Q: The target is a bacterial GAF domain-containing protein: MPDSLLPAVQTALHKDVAPAAAFNAVLQLVGEYLRADRCFLYVRDPAAGRGRIAFCWRHTAAIPDPRHDWQDDTTDLPRQDPLFRAALAARPSVYVEDVETAPPTVLNRAFEHETFGHRALIHAHITENGQLWGILQPCLFGVPRVWMPAEHAAVESVLPLLLPVVQQYMHTVSTQAGAV

The starting minibinder is: SPEEEEAAEQGAELQRNRGKGARYLRIGRERGDPEMVRLARRFARLRRESINEGVRQAYDEDATPEERARQREALRALMRALRETLAALERRAR

Predicted starting complex, target first:
Amino acid sequence: MPDSLLPAVQTALHKDVAPAAAFNAVLQLVGEYLRADRCFLYVRDPAAGRGRIAFCWRHTAAIPDPRHDWQDDTTDLPRQDPLFRAALAARPSVYVEDVETAPPTVLNRAFEHETFGHRALIHAHITENGQLWGILQPCLFGVPRVWMPAEHAAVESVLPLLLPVVQQYMHTVSTQAGAV
Amino acid sequence: SPEEEEAAEQGAELQRNRGKGARYLRIGRERGDPEMVRLARRFARLRRESINEGVRQAYDEDATPEERARQREALRALMRALRETLAALERRAR
Repeated sequence: MPDSLLPAVQTALHKDVAPAAAFNAVLQLVGEYLRADRCFLYVRDPAAGRGRIAFCWRHTAAIPDPRHDWQDDTTDLPRQDPLFRAALAARPSVYVEDVETAPPTVLNRAFEHETFGHRALIHAHITENGQLWGILQPCLFGVPRVWMPAEHAAVESVLPLLLPVVQQYMHTVSTQAGAV
Repeated sequence: SPEEEEAAEQGAELQRNRGKGARYLRIGRERGDPEMVRLARRFARLRRESINEGVRQAYDEDATPEERARQREALRALMRALRETLAALERRAR
């Protein structure tokens, strides 16, 4: 049972390093700890209702890189994506063992197939005071995964460490984007 | 390397195709066009299969050079089928 994730993440986040580099380091640490295929970070400004998948670690370049430009969350996305609705509602993180067998109240299988193509994932919610600031999303392609209690605990322990760094990052980029 | 560049190009193509299956599925349903629905579902399936094959190949450390060549050709065949299916969708949607 690997028990070194939290200290490594604390070190990566406490370095005098720009938030982007810190996020990339954390995504690699989480992805390697879980033996995931991809791990991305969606970041969001709750006041503006805008976000993007801004950072992504991939085990191989053959995996699609889902990063994109800023998008409003008042579009069609919440209607098609129960996982994103759960995140927006600041509900607990969702641990999906198999997209193919998950109930339709948990996720829209067609949406997951079309948008991401993953088979198993963690939809980990970075929230404060009922507001969504980010989603940490490790995943696997082609195979299901039983997420073990230690893996739940490791992911849950990382989320509060990410929150203030996401908030700092979003304050900087949202102010710059809003000024245009 | 040429192989790494090919994998990156395949990954980028797969990303550029994100959501196209769903878009054509909606169009096919709105038009009452079952062939477009079938092609859209095939496109989405081929995209997932291509991603899965690329991941599987990246973890296959024991493949011989001959097995590696067959693997690369298998993924290329999936990507060709994906492109052909998209072309058929685009033609039918016009």

A: Every gain, loss or lack of change described here is a computational estimate, as is every structure.

Q: What does Ala7Trp/Gly11Thr/Ala22His/Arg47Asp do to the binder?

A: Predicted affinity is far lower. Originally, Ala7 rests against target Ala62 and Ala22 against target Glu114, while Gly11 and Arg47 only graze the surface. The mutant cannot be placed reliably, and no single substitution can be blamed.

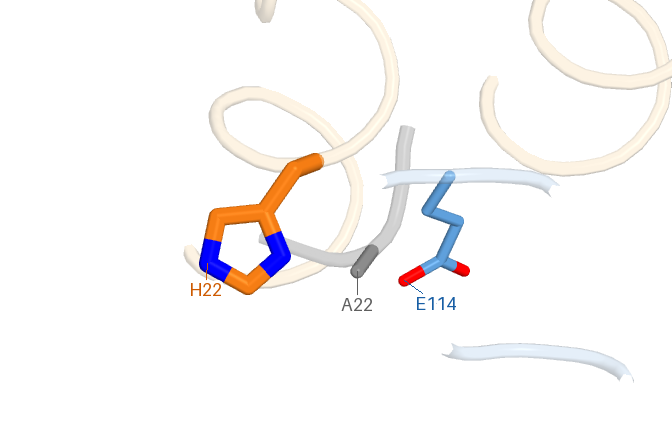
Ala22His beside target Glu114, with the old side chain gray, the new one orange and target residues blue. Here and below, any dashes link polar atoms that lie close in one sampled model; some don't hold up in repeat predictions, and the text doesn't count them.

Q: And Arg18Lys?

A: The modelled interaction gets much weaker. Arg18, in a binder loop, lies against target Thr115. Lysine keeps the positive charge, yet the binding arrangement becomes uncertain, and the contacts do not explain why.

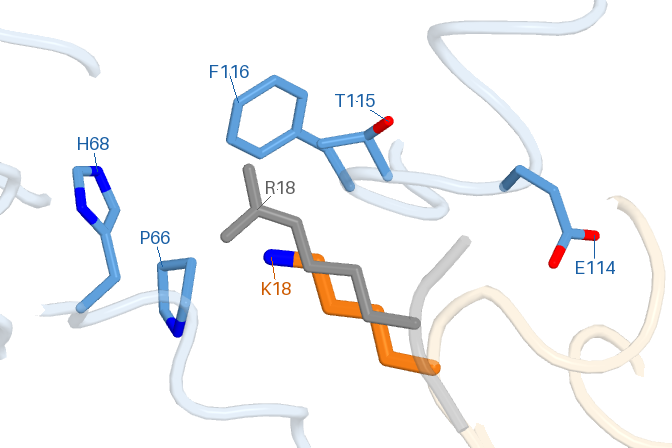
Arg18Lys near target Pro66, Glu114 and Thr115.

Q: How does Gly11Met/Gln15Tyr/Arg23Thr/Ala58Arg fare?

A: It is far inferior by the score, with no dependable placement. Gln15 in the first helix normally meets target Pro64 and Asp65, and Ala58 in the third meets target Thr60. Larger side chains may crowd this target loop.

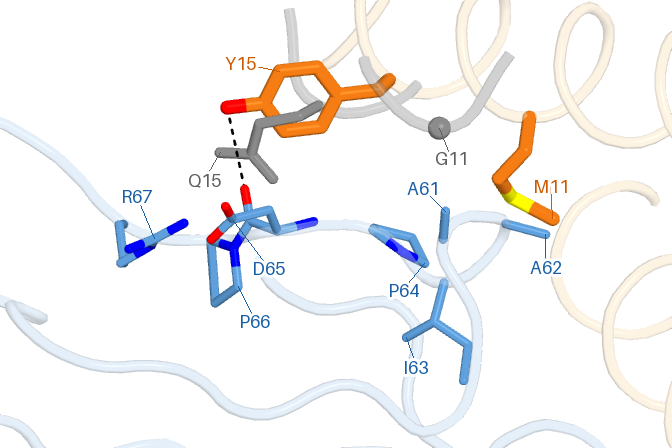
Gln15Tyr and Gly11Met along target residues Ala61 to Arg67.

Q: What about Ile51Val/Gly54Phe?

A: Predicted affinity is much lower, and the complex is unresolved. Ile51 makes hydrophobic contact with target Pro64 and Phe141, while Gly54 skims target Ala62. Valine may leave a gap, or phenylalanine may be too bulky.

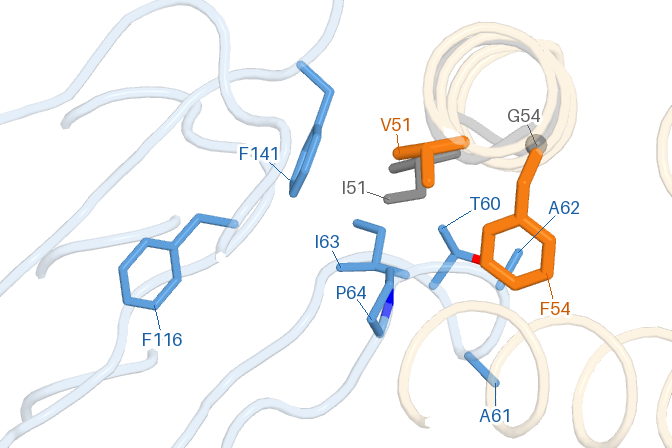
Gly54Phe and Ile51Val, overlaid on the earlier design's pose, near target Ala62, Pro64 and Phe141.

Q: And Ala7Gly/Gln15Phe/Arg26Lys/Arg47Tyr?

A: By the score, this is far inferior. It alters the side chains facing target Ala62, Pro64 and Asp65, and glycine may loosen the first helix, but no trustworthy arrangement emerges to show a cause.

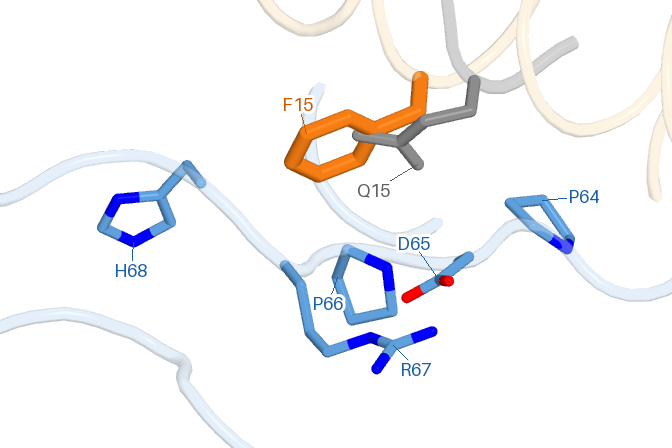
Gln15Phe beside target Pro64, Asp65 and Pro66.

Q: What happens with Gly21Tyr?

A: The modelled interaction gets far weaker. Gly21, in the second helix, hydrogen-bonds through its backbone to target Glu114. That close approach may leave no room for a ring, though the mutant's position is uncertain.

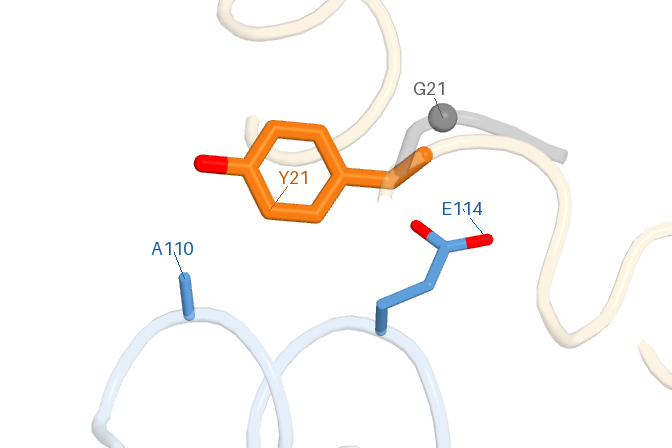
Gly21Tyr near target Ala110 and Glu114.

Q: And Ala7Glu/Gly21Leu/Ala22Gly/Arg47Met?

A: Predicted affinity is far lower, without a credible bound structure. Binder Gly21 and Ala22 both engage target Glu114, so adding bulk at one and removing a methyl group at the other could spoil the fit.

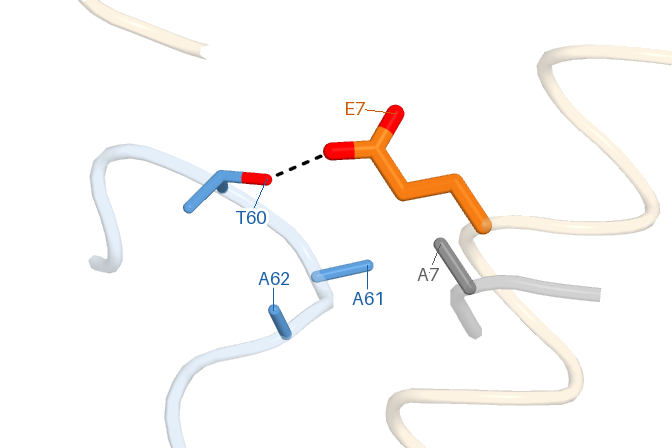
Ala7Glu beside target Thr60, Ala61 and Ala62.

Q: What does Ala7Gln/Gln10Met give?

A: Predicted affinity is higher, and this mutant replaces the starting design as the current lead. Gln7 sits against target Ala62 as alanine does, and neither residue at binder position 10 makes steady target contact. The contacts leave the gain unexplained.

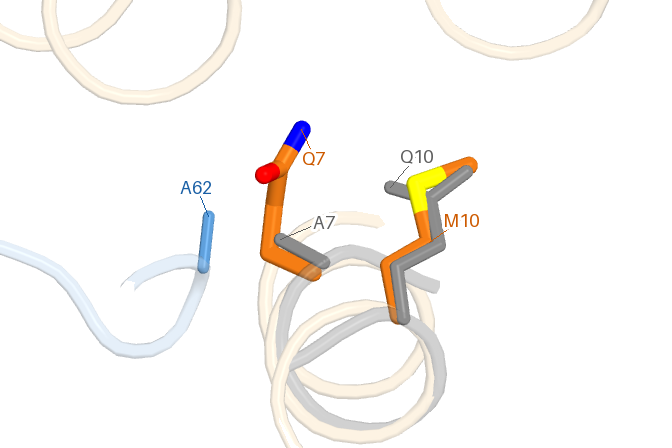
Ala7Gln and Gln10Met with target Ala62.

Q: On that background, what about Ala22Thr?

A: It is inferior by the score. Threonine retains both alanine's packing against target Glu114 and its backbone hydrogen bond there. The cost may instead lie in threonine's branched side chain, which suits helices less well.

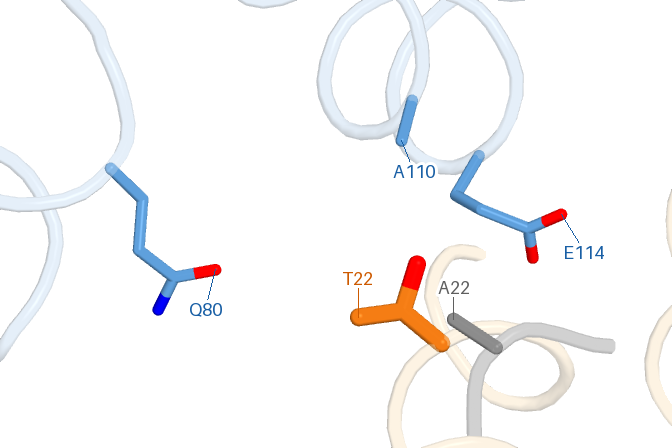
Ala22Thr near target Gln80, Ala110 and Glu114.

Q: And Gln7Ile/Gln15Leu/Ala44Ser/Arg47Ala?

A: The modelled interaction gets much weaker, with no reliable docking. In the current lead, Gln7 meets target Ala62, Gln15 meets target Pro64 and Asp65, and Ala44 and Arg47 brush target Glu114. This mutant cannot separate their contributions.

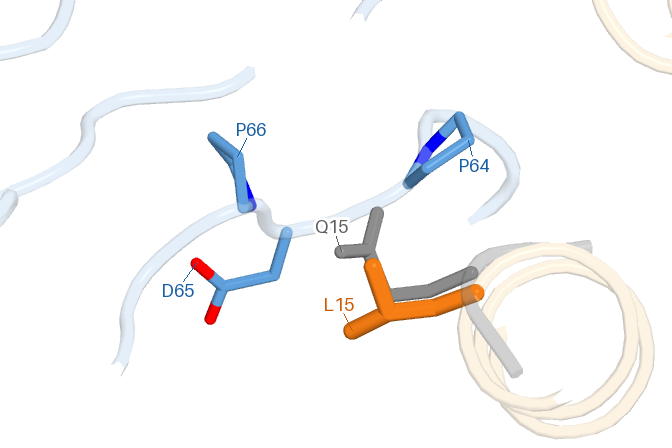
Gln15Leu, overlaid on the earlier design's pose, beside target Pro64, Asp65 and Pro66.

Q: How does Gly54Ala do?

A: It is superior by the score and becomes the current lead. Like glycine, Ala54 only skims target Thr60 and Ala62, while binder Tyr59 loses its packing against target Asp37. With no new contact to credit, a plausible reason is that alanine steadies the third helix.

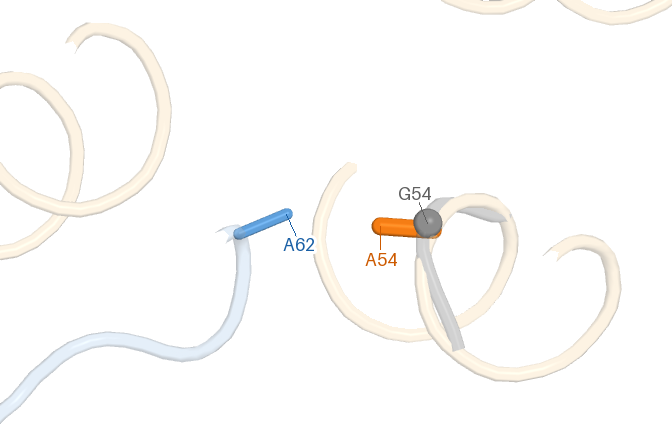
Gly54Ala beside target Ala62.

Q: What about Gln7Ile/Arg18Met/Ala44Ser/Tyr59Ser?

A: The modelled interaction gets stronger, so all four substitutions join the current lead. Ile7 keeps contact with target Ala61 and Ala62, and Met18 with target Thr115, whose methyl groups suit nonpolar partners. The Ser44 hydroxyl adds a hydrogen bond to target Glu114. Ser59 gives up tyrosine's hydrogen bonds to target Asp37 and the Ala36 backbone, and scarcely reaches target His59.

No substitution earns the credit alone. However, Ile7 and Ser44 also accompany Gln15Leu/Arg47Ala earlier, which casts suspicion on those latter substitutions.

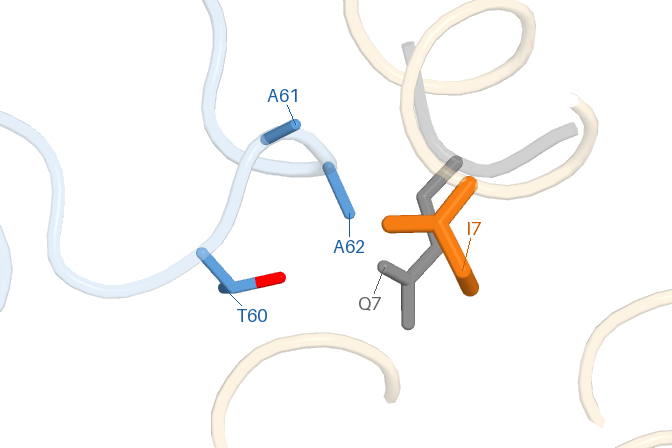
Gln7Ile beside target Thr60, Ala61 and Ala62.

Q: And Met79Tyr/Arg91Ala?

A: Predicted affinity is far lower. Neither original residue, both in the fourth helix, touches the target steadily. Tyr79 just reaches target Ala62, while Ile7 loses target Ala61 and Ala62, and Met18 trades target Thr115 for Pro64. Substitutions outside the interface thus appear to shift how the binder sits.

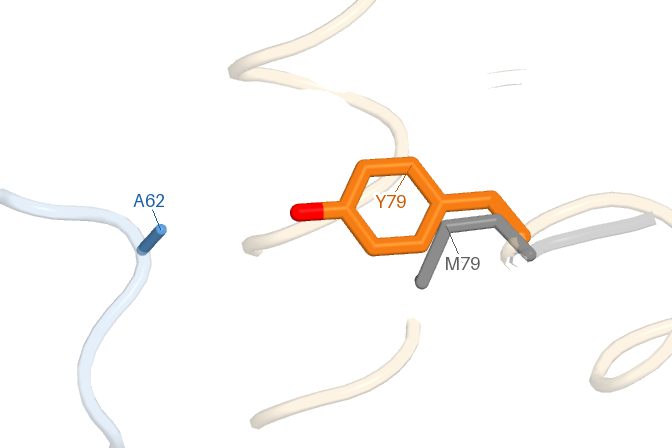
Met79Tyr near target Ala62.

Q: What comes of Ala22His/Asn52Phe?

A: This mutant is far inferior by the score. His22 preserves the contacts with target Glu114. Phe52 lies against target Phe141, Gly142 and Val143, but lacks asparagine's hydrogen bond to the Gly142 backbone. Extra nonpolar contact may not repay that loss, although histidine could also contribute.

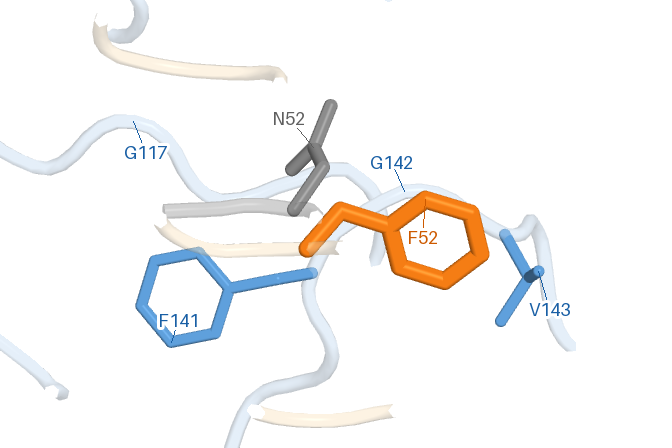
Asn52Phe beside target Phe141, Gly142 and Val143.

Q: And Arg47Phe/Ala58Leu?

A: The modelled interaction gets far weaker. Phe47 settles against target Pro64, which arginine only grazes, and Leu58 keeps contact with target Thr60. Binder Gln15 leaves target Pro64 and hydrogen-bonds to the Asp65 backbone, Met18 moves from target Thr115 to Pro66, and Ile7 loses target Ala61. The new hydrophobic groups may displace their neighbors.

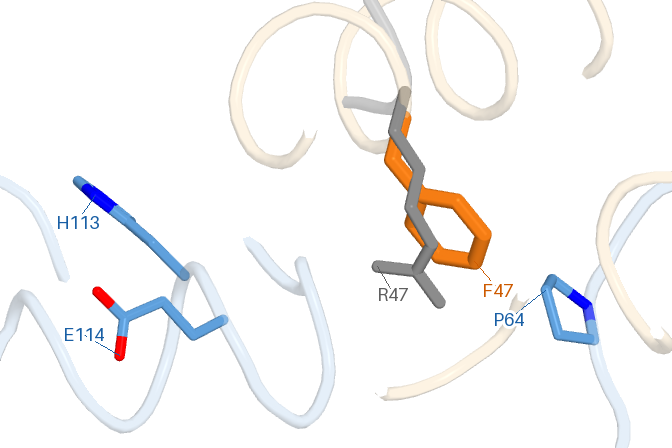
Arg47Phe near target Pro64, His113 and Glu114.

Q: How about Met18His/Gly19His?

A: Predicted affinity is lower. His18 hardly reaches target Thr115, and His19 leans on target Glu114 without glycine's backbone-to-backbone hydrogen bond. Binder Ala22 and Ser44 also lose their hydrogen bonds to that glutamate. Glycine may permit a loop shape that aligns these partners.

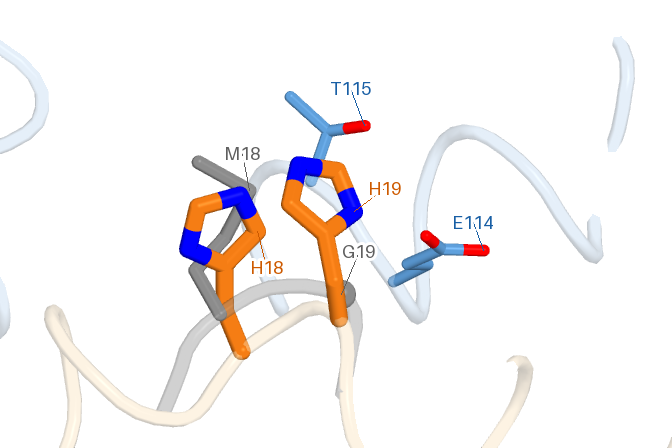
Met18His and Gly19His beside target Glu114 and Thr115.

Q: And Ala8Gly/Leu14Arg/Gln15Met/Gly21Asn?

A: By the score it is far inferior, and its placement is unresolved. Ala8, Leu14 and Gly21 touch the target only lightly in the current lead, whereas Gln15 rests against target Pro64 and Asp65. Replacing Gln15 or Gly21 may be responsible, as every mutant altering either fares badly.

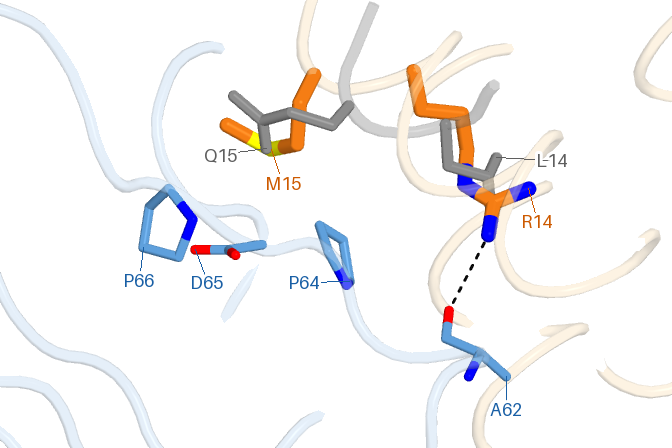
Gln15Met and Leu14Arg near target Ala62, Pro64 and Asp65.

Q: Which design is best overall?

A: The one carrying Ala7Ile/Gln10Met/Arg18Met/Ala44Ser/Gly54Ala/Tyr59Ser. It is far superior to the start by the score, and its interface is predicted with confidence.

Its sequence is: SPEEEEIAEMGAELQRNMGKGARYLRIGRERGDPEMVRLARRFSRLRRESINEAVRQASDEDATPEERARQREALRALMRALRETLAALERRAR

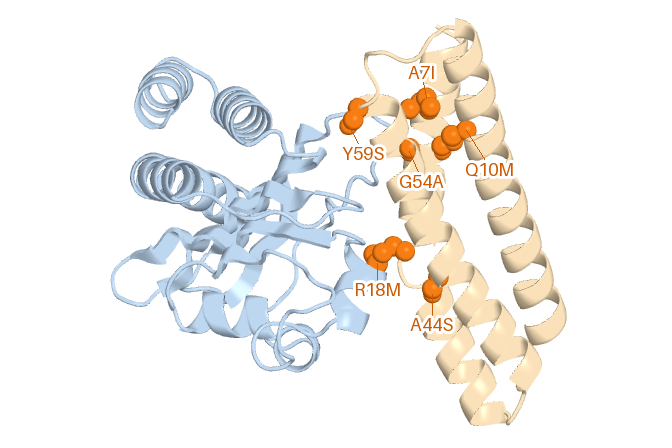
The whole final complex, with the target pale blue, the binder pale orange and side chains that differ from the start as orange spheres.

Q: What does this target want from a binder?

A: The predictions favor hydrogen bonds around target Glu114, supplied by the backbones of binder Gly19 and Ala22 and by a small hydroxyl side chain at Ser44. They also favor an amide at Asn52 for the target's Gly142 backbone.

Nonpolar side chains carry much of the rest: Ile7 against target Ala61 and Ala62, Met18 against target Thr115, Ile51 and Val55 around target Phe141, and Ala58 against target Thr60. Binder Gln15 covers target Pro64 and Asp65, Arg48 meets target His113, and position 54 prefers helix-friendly alanine.

The predictions disfavor tyrosine at binder position 21, threonine at 22 and lysine at 18. With less certainty, because the substitutions come in groups, they also argue against a large ring at 54 and against replacing Gln15, Gly19, Arg47 or Asn52.